A nanobody against tRNA (adenine(22)-N(1))-methyltransferase

This site on tRNA (adenine(22)-N(1))-methyltransferase poses a problem of mixed chemistry. Its helices set hydrophobic side chains among lysines, an adjoining loop offers serine and threonine hydroxyls, and nearby strands add amides and charges. A binder has to cover the greasy patches while accommodating their polar neighbors. Every structure and binding effect described here is predicted by computation, not measured.

Target: MKAKISKRLKLVASFLSTGAKFADIGSDHAYLPCYVCQKDPTATAVAGEVNVGPFQRAIETVKAYGLEQQIDVRLGNGLEVFEAEEVNQLVIAGMGGSLIHDILESGKTKLTSVEQIIAQPNVDARAVRKWMIHHGFTITDEDIIEENRHCYEIINAKRLDTPDNKQLDEKDLLFGPILLRSKPPAFYKKWNEEARKLEYVLQQLKQAKQVDQKKYEQFTKEWRWMKEVLSNEAGTYYS

Starting nanobody: EVQLVESGGGVVQPGGSLRLSCVASRIIVSKVTMAWYRQTPGNQRDWLATIARFGSINYADSVKGRFTVSRDNAKNTVYLQMNSLRPEDTALYYCRDVWFDYWGQGTLVTVSS

A model of the two together, with the target as the first chain:
């Protein structure tokens, strides 16, 4: 029986080390842990679920694939599902960036053994990047993929033995320091769409009876950054 | 389409060595998890070795110490160095992009006196 997952989650899996000991937070029926562990017999996972229904479904999924020896499904909120020193990698995917931030912040004492965080925020990747750089992680890789007309950012951060001198500015945090360099096709698609959305918001703010001037100025600045980063700079995957 | 092309197979005597190559197109080998498998007629493909995106490597017990996986990012190529070859290593050898499940066509290795 073969596990199936989205292209987005296959890309998330590609950031894991061989033989990873990882936690998958909000594991969506343990599909990602099953996919990884079926293909890497040396990997182990904690599949975290916050609600009883998804928890029971994840147990059934793990059983159906015969992966009980590699995957432990646990009911709990956020990082409560594992103990410090139990995992060396963390996956948090398919959530808004503010929720990922809150989960990481509330469970940060559990992260002492975690060498790598692989985050896939559906929105507000900036919040996740800010948290990572302020808590001893260096953003070492990023990717972005289009699936079903949506663009998904993936942020990989590691604890490094020799911490990088990270001088990330506001543009780095908004767009991604690695994505700004590589600019793959999905990067352009995302930020063209975000620029169009922001143009609409700016137009509505100008027509409003009362304009929050600080908000208007911030959005105008971010819109200008988007137009700047979208000016012709090619990033490609090799063929 | 993604393509993986294995080469370097051939006939070798027991105790000999071969180096297999897997040249990738339309993917970047340093951004994926690549693995080597082998298959004898009538059997499932057996996992041999994996090299992950960030360079972590793992081997099956049956080949540990005899086989070495490596990659050359400039050539977008993954290698399998096979030493101390035995008749039971005779098989069709495949490389794979593990998570996206792309396979090469295979290269035949025959170990016989």

Numbering is sequential along each chain, with no antibody scheme applied. At the start, the nanobody's CDR2 lies against the target's strands and its segment from Ser14 to Thr18, while CDR3 meets the helices bearing target Lys10 and Lys39. All mutations are in the nanobody. Each mutant is made from and compared with the running best, initially the starting sequence.

1. Ile27Glu gives a much lower predicted affinity. This CDR1 isoleucine has no persistent contact with the target, yet with glutamate the nanobody cannot be placed reliably. The contacts do not explain the loss, and isoleucine stays.

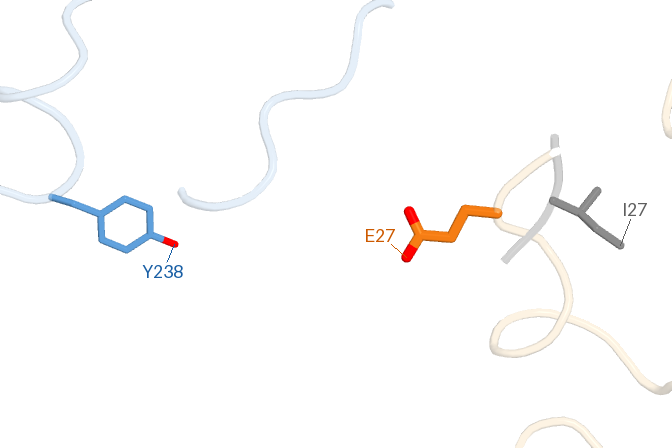
Ile27Glu near target Tyr238, with the old side chain in gray, the new one in orange and the target in blue. Here and below, any dashes link polar atoms that lie close in one sampled model; only those that persist from model to model count as bonds in the text.

2. With Phe100Leu, predicted affinity is far lower. The CDR3 phenylalanine rests against target Lys10 and Leu11, and the mutant has no well-defined binding mode. Leucine is also hydrophobic, so the size and flat shape of the ring probably matter.

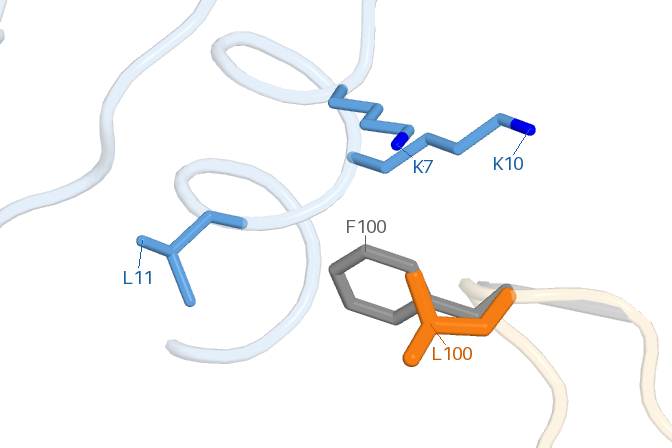
Phe100Leu, overlaid on the earlier pose, with target Lys7, Lys10 and Leu11.

3. Ile28Asp gives a higher predicted affinity and becomes the running best. The CDR1 isoleucine touches target Tyr237, whereas aspartate finds no lasting partner. Nanobody Arg53 also loses its salt bridges to target Asp141 and Asp143. The contacts therefore do not explain the gain, although an extra negative charge may suit a lysine-rich site.

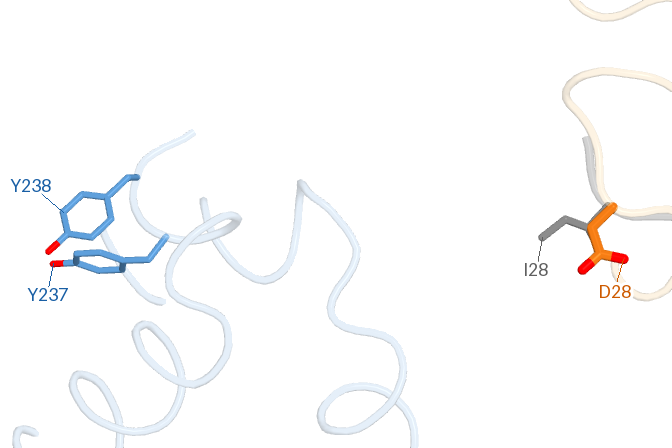
Ile28Asp with target Tyr237 and Tyr238.

4. For Ser56Leu/Asp101Val, predicted affinity is much lower. In the running best, Ser56 hydrogen-bonds to the backbone of target Thr18, and Asp101 forms a salt bridge with target Lys39. The hydrocarbon replacements can do neither, and no convincing complex emerges. Either mutation could be responsible.

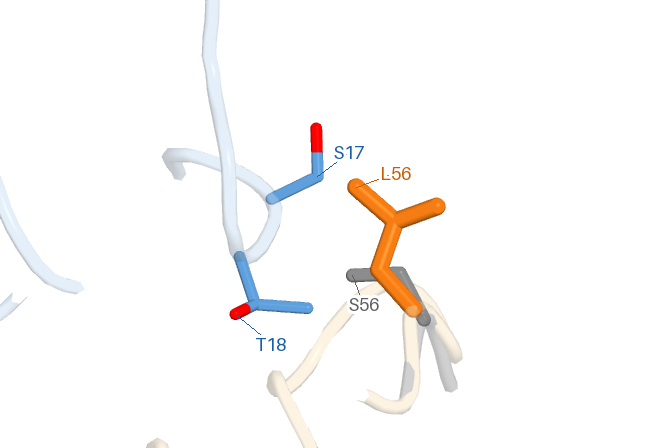
Ser56Leu, overlaid on the earlier pose, with target Ser17 and Thr18.

5. Val32Ser/Trp99Tyr has a much higher predicted affinity, and both mutations join the running best. Like tryptophan, the CDR3 tyrosine sits against target Ala13, Ser14, Tyr35, Val36 and Lys39, with its backbone hydrogen-bonded to target Tyr35. The tryptophan's hydrogen bond to the backbone of target Ala13 disappears, as does one from the nanobody's Val98 backbone to target Lys39. Position 32 in CDR1 has no stable target contact before or after. The smaller ring may fit more easily between the helices, or serine may favor a useful loop shape, but the two effects cannot be separated.

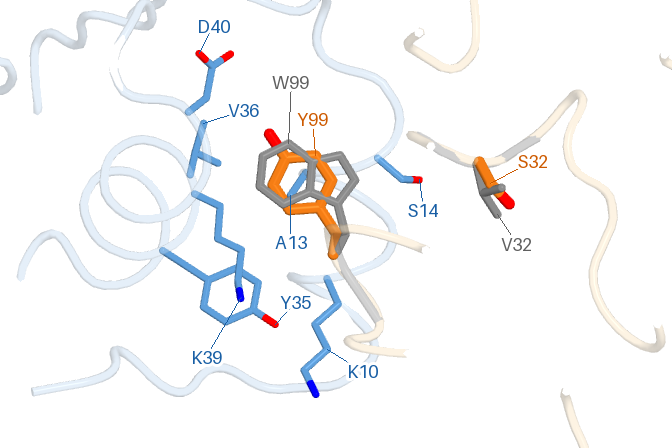
Val32Ser/Trp99Tyr with target Ala13, Ser14, Tyr35, Val36 and Lys39.

6. Arg53Asn leaves predicted affinity far lower. The CDR2 arginine hydrogen-bonds to both the backbone and side chain of target Ser14 and lies against target Phe15. The mutant's placement is uncertain. Asparagine can donate hydrogen bonds but probably lacks the reach.

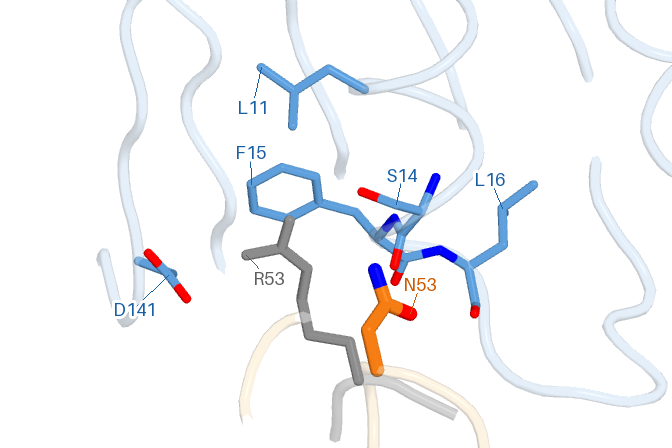
Arg53Asn, overlaid on the earlier pose, with target Ser14, Phe15 and Asp141.

7. With Arg96Glu/Tyr99Gly, predicted affinity is much lower, and no dependable pose is found. Glutamate should relieve the repulsion between nanobody Arg96 and target Lys39, but glycine removes the ring spanning the target's helices and may loosen CDR3. That loss is the likelier cause, though this pair does not isolate it.

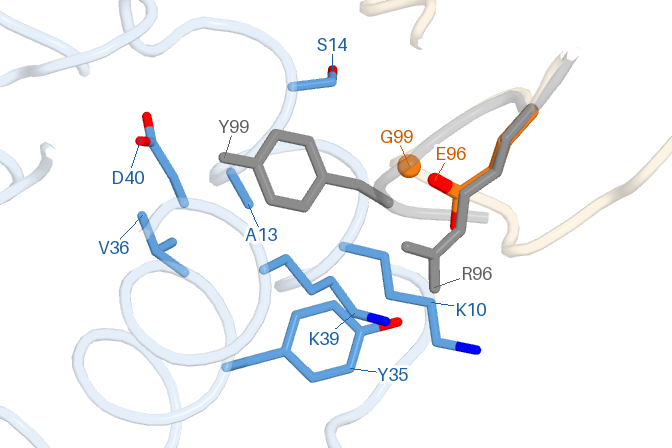
Arg96Glu/Tyr99Gly, overlaid on the earlier pose, with target Ala13, Tyr35 and Lys39.

8. Arg53Val results in a far lower predicted affinity. The model no longer settles on a complex. Short, branched valine cannot replace the arginine's hydrogen bonds to target Ser14 and probably covers less of target Phe15.

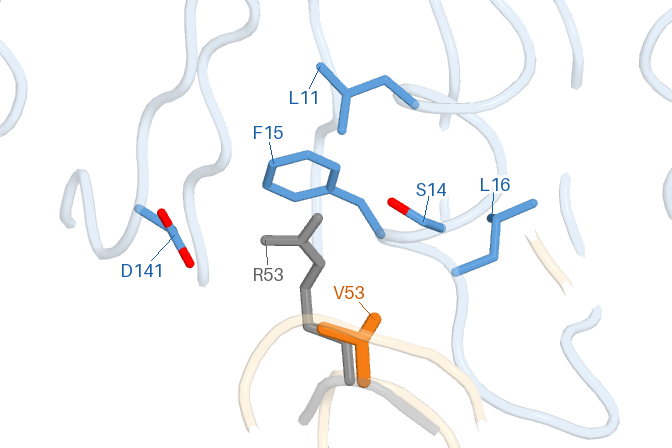
Arg53Val, overlaid on the earlier pose, with target Ser14, Phe15 and Asp141.

9. For Phe54Leu/Tyr99Phe, predicted affinity is much lower, with no clear docking arrangement. Phe54 in CDR2 normally nestles among target Phe15, Gln116, Asp141, Asn156 and Lys158, a broad surface that leucine may fill poorly. Phenylalanine at nanobody position 99 keeps the ring but drops the hydroxyl. Either change, or both, could account for the result.

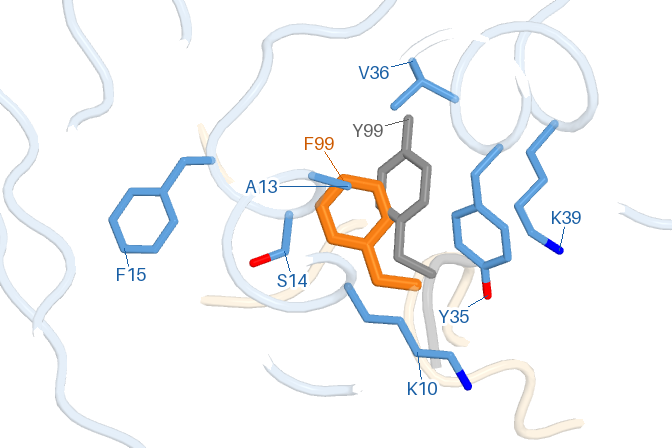
Tyr99Phe, overlaid on the earlier pose, with target Ala13, Ser14, Tyr35 and Val36.

10. Asn58Tyr/Val98Glu makes predicted affinity far lower. Nanobody Asn58 touches target Thr18 and hydrogen-bonds to target Thr42, while nanobody Val98 leans on target Lys39. Tyrosine may be too bulky beside the threonines, and glutamate may sacrifice packing against the lysine despite its complementary charge. Without a trustworthy pose for the mutant, both ideas remain conjecture.

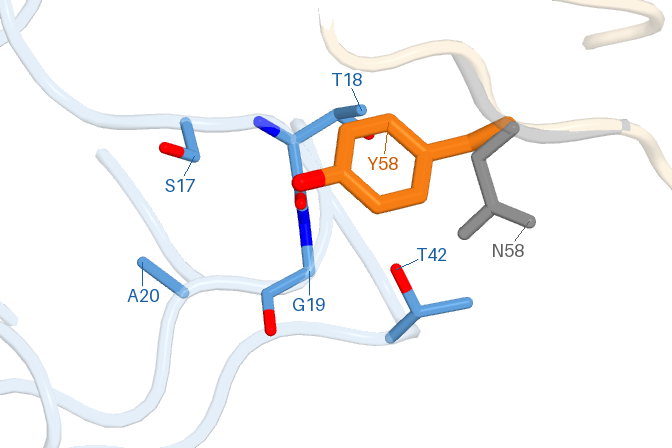
Asn58Tyr, overlaid on the earlier pose, with target Ser17, Thr18 and Thr42.

11. With Arg53Tyr, predicted affinity is much lower, and the nanobody's position is unresolved. A ring could in principle lie against target Phe15, but a rigid phenol is unlikely to reproduce the arginine's hydrogen bonding to target Ser14. Size alone seems insufficient here.

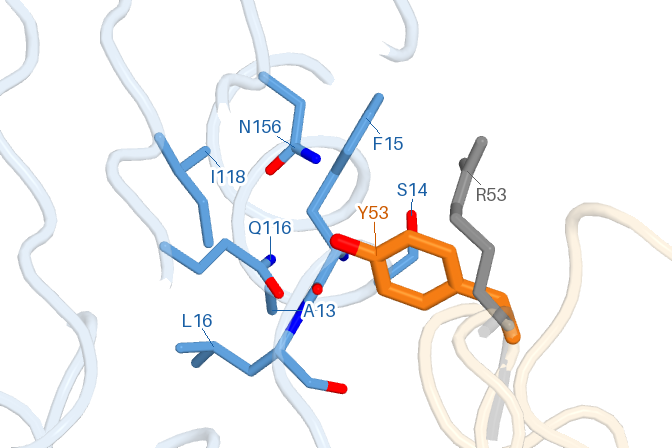
Arg53Tyr, overlaid on the earlier pose, with target Ser14, Phe15, Gln116 and Asn156.

12. Tyr99Asp has a far lower predicted affinity and yields no credible complex. It removes the ring that lies against target Ala13, Tyr35 and Val36. Burying a short carboxylate there would probably cost more than any attraction to target Lys39 repays.

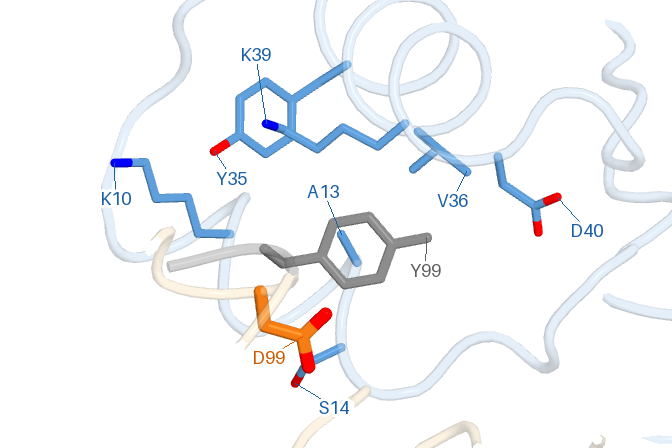
Tyr99Asp, overlaid on the earlier pose, with target Ala13, Tyr35, Val36 and Lys39.

13. For Arg96Ala, predicted affinity is higher, making this mutant the running best. The CDR3 arginine holds a positive charge close to target Lys39, whereas alanine makes no sustained contact. The gain most likely comes from removing that repulsion.

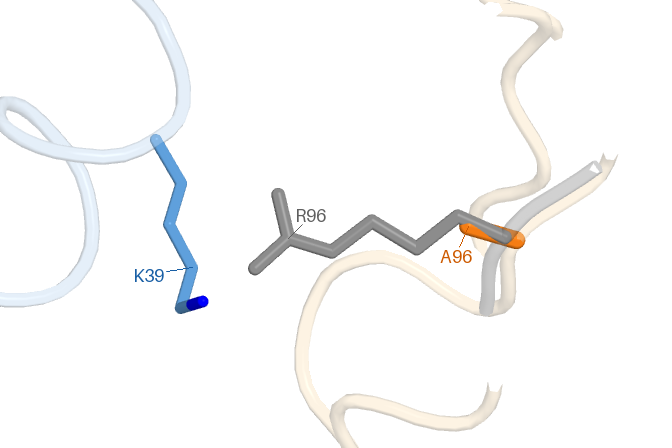
Arg96Ala with target Lys39.

14. Asn58Leu/Phe100Tyr gives a much lower predicted affinity. Leucine still touches target Thr42 but loses the hydrogen bond to it and the packing against target Thr18. Tyrosine keeps contact with target Lys10 but not Leu11, perhaps because its hydroxyl shifts the ring. Nanobody Arg53 also loses its bond to the backbone of target Ser14. New hydrogen bonds, from nanobody Ser56 to target Thr18 and from the nanobody's Val98 backbone to target Lys39, do not compensate. Neither mutation can be singled out.

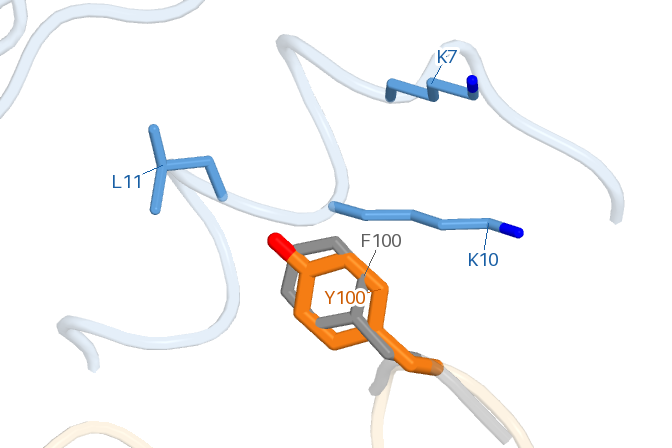
Phe100Tyr with target Lys7, Lys10 and Leu11.

15. Phe100Asp leaves predicted affinity far lower. Packing against target Lys10 and Leu11 vanishes, and aspartate forms no lasting salt bridge with the lysine. Nanobody Arg53 gains packing against target Ser14 and a salt bridge to target Asp143, but loses its bond to that serine's backbone. The patch beside position 100 appears to need nonpolar cover more than a countercharge.

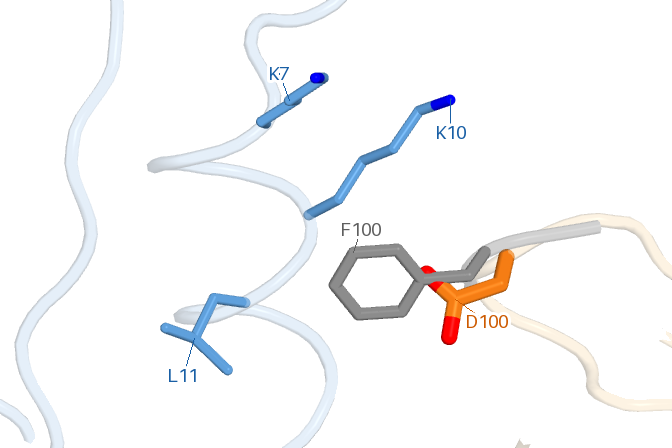
Phe100Asp with target Lys7, Lys10 and Leu11.

16. With Tyr99Leu, predicted affinity is much lower, and the binding mode becomes uncertain. Leucine is hydrophobic but presumably cannot span from target Ala13 and Ser14 to target Tyr35, Val36 and Lys39 as an aromatic ring does.

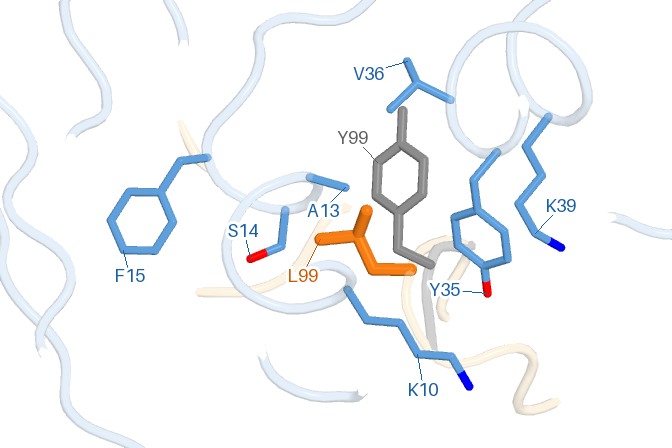
Tyr99Leu, overlaid on the earlier pose, with target Ala13, Ser14, Tyr35 and Val36.

17. Arg53Asn/Asp101Ser has a far lower predicted affinity and no reliable pose. In the running best, the arginine engages target Ser14 and Phe15 and shows a salt bridge to target Asp141, while the aspartate pairs with target Lys39. Neutral replacements can form neither salt bridge. Arg53Asn is already damaging alone in mutant 6, so this says little about Asp101Ser.

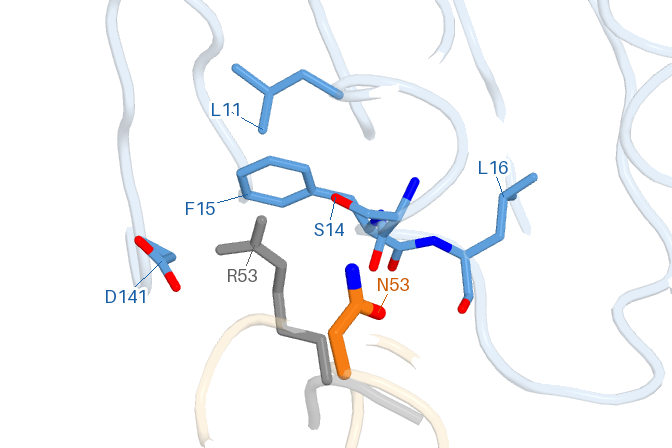
Arg53Asn, overlaid on the earlier pose, with target Ser14, Phe15 and Asp141.

The best design overall is mutant 13, which carries Ile28Asp/Val32Ser/Arg96Ala/Trp99Tyr. Its predicted affinity is much higher than that of the starting nanobody, and its interface is modelled with confidence.

Final nanobody: EVQLVESGGGVVQPGGSLRLSCVASRIDVSKSTMAWYRQTPGNQRDWLATIARFGSINYADSVKGRFTVSRDNAKNTVYLQMNSLRPEDTALYYCADVYFDYWGQGTLVTVSS

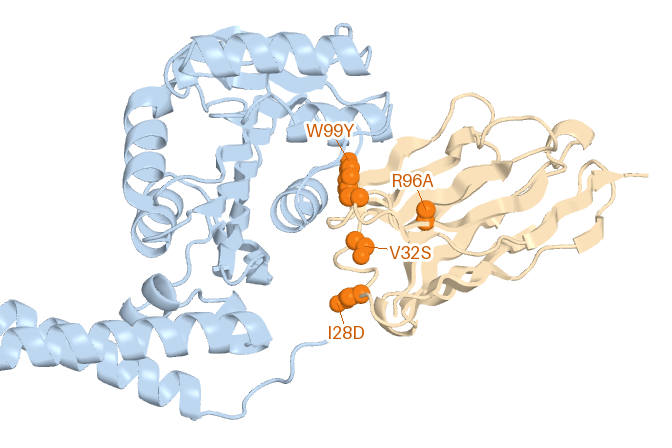
The final complex, with the target in pale blue, the nanobody in pale orange and side chains that differ from the start as orange spheres.

Against this target, the predictions favor aromatic packing flanked by well-placed polar groups. In CDR3, that means tyrosine at position 99 between the target's helices and phenylalanine at 100 against target Lys10 and Leu11. In CDR2, it means arginine at 53, reaching target Ser14, Phe15 and Asp141. Nanobody Phe54, Ser56, Asn58, Val98 and Asp101 add packing, hydrogen bonds and a salt bridge, and seem worth keeping, although the evidence comes only from double mutants.

Around that core, the predictions favor alanine over arginine at nanobody position 96, near target Lys39, and aspartate at 28. Serine at 32 is supported only together with Tyr99. They disfavor leucine or aspartate at 99 or 100, shorter or aromatic substitutes at 53, and glutamate at 27. Despite the target's many lysines, trading a well-packed ring for a negative charge is predicted to weaken binding.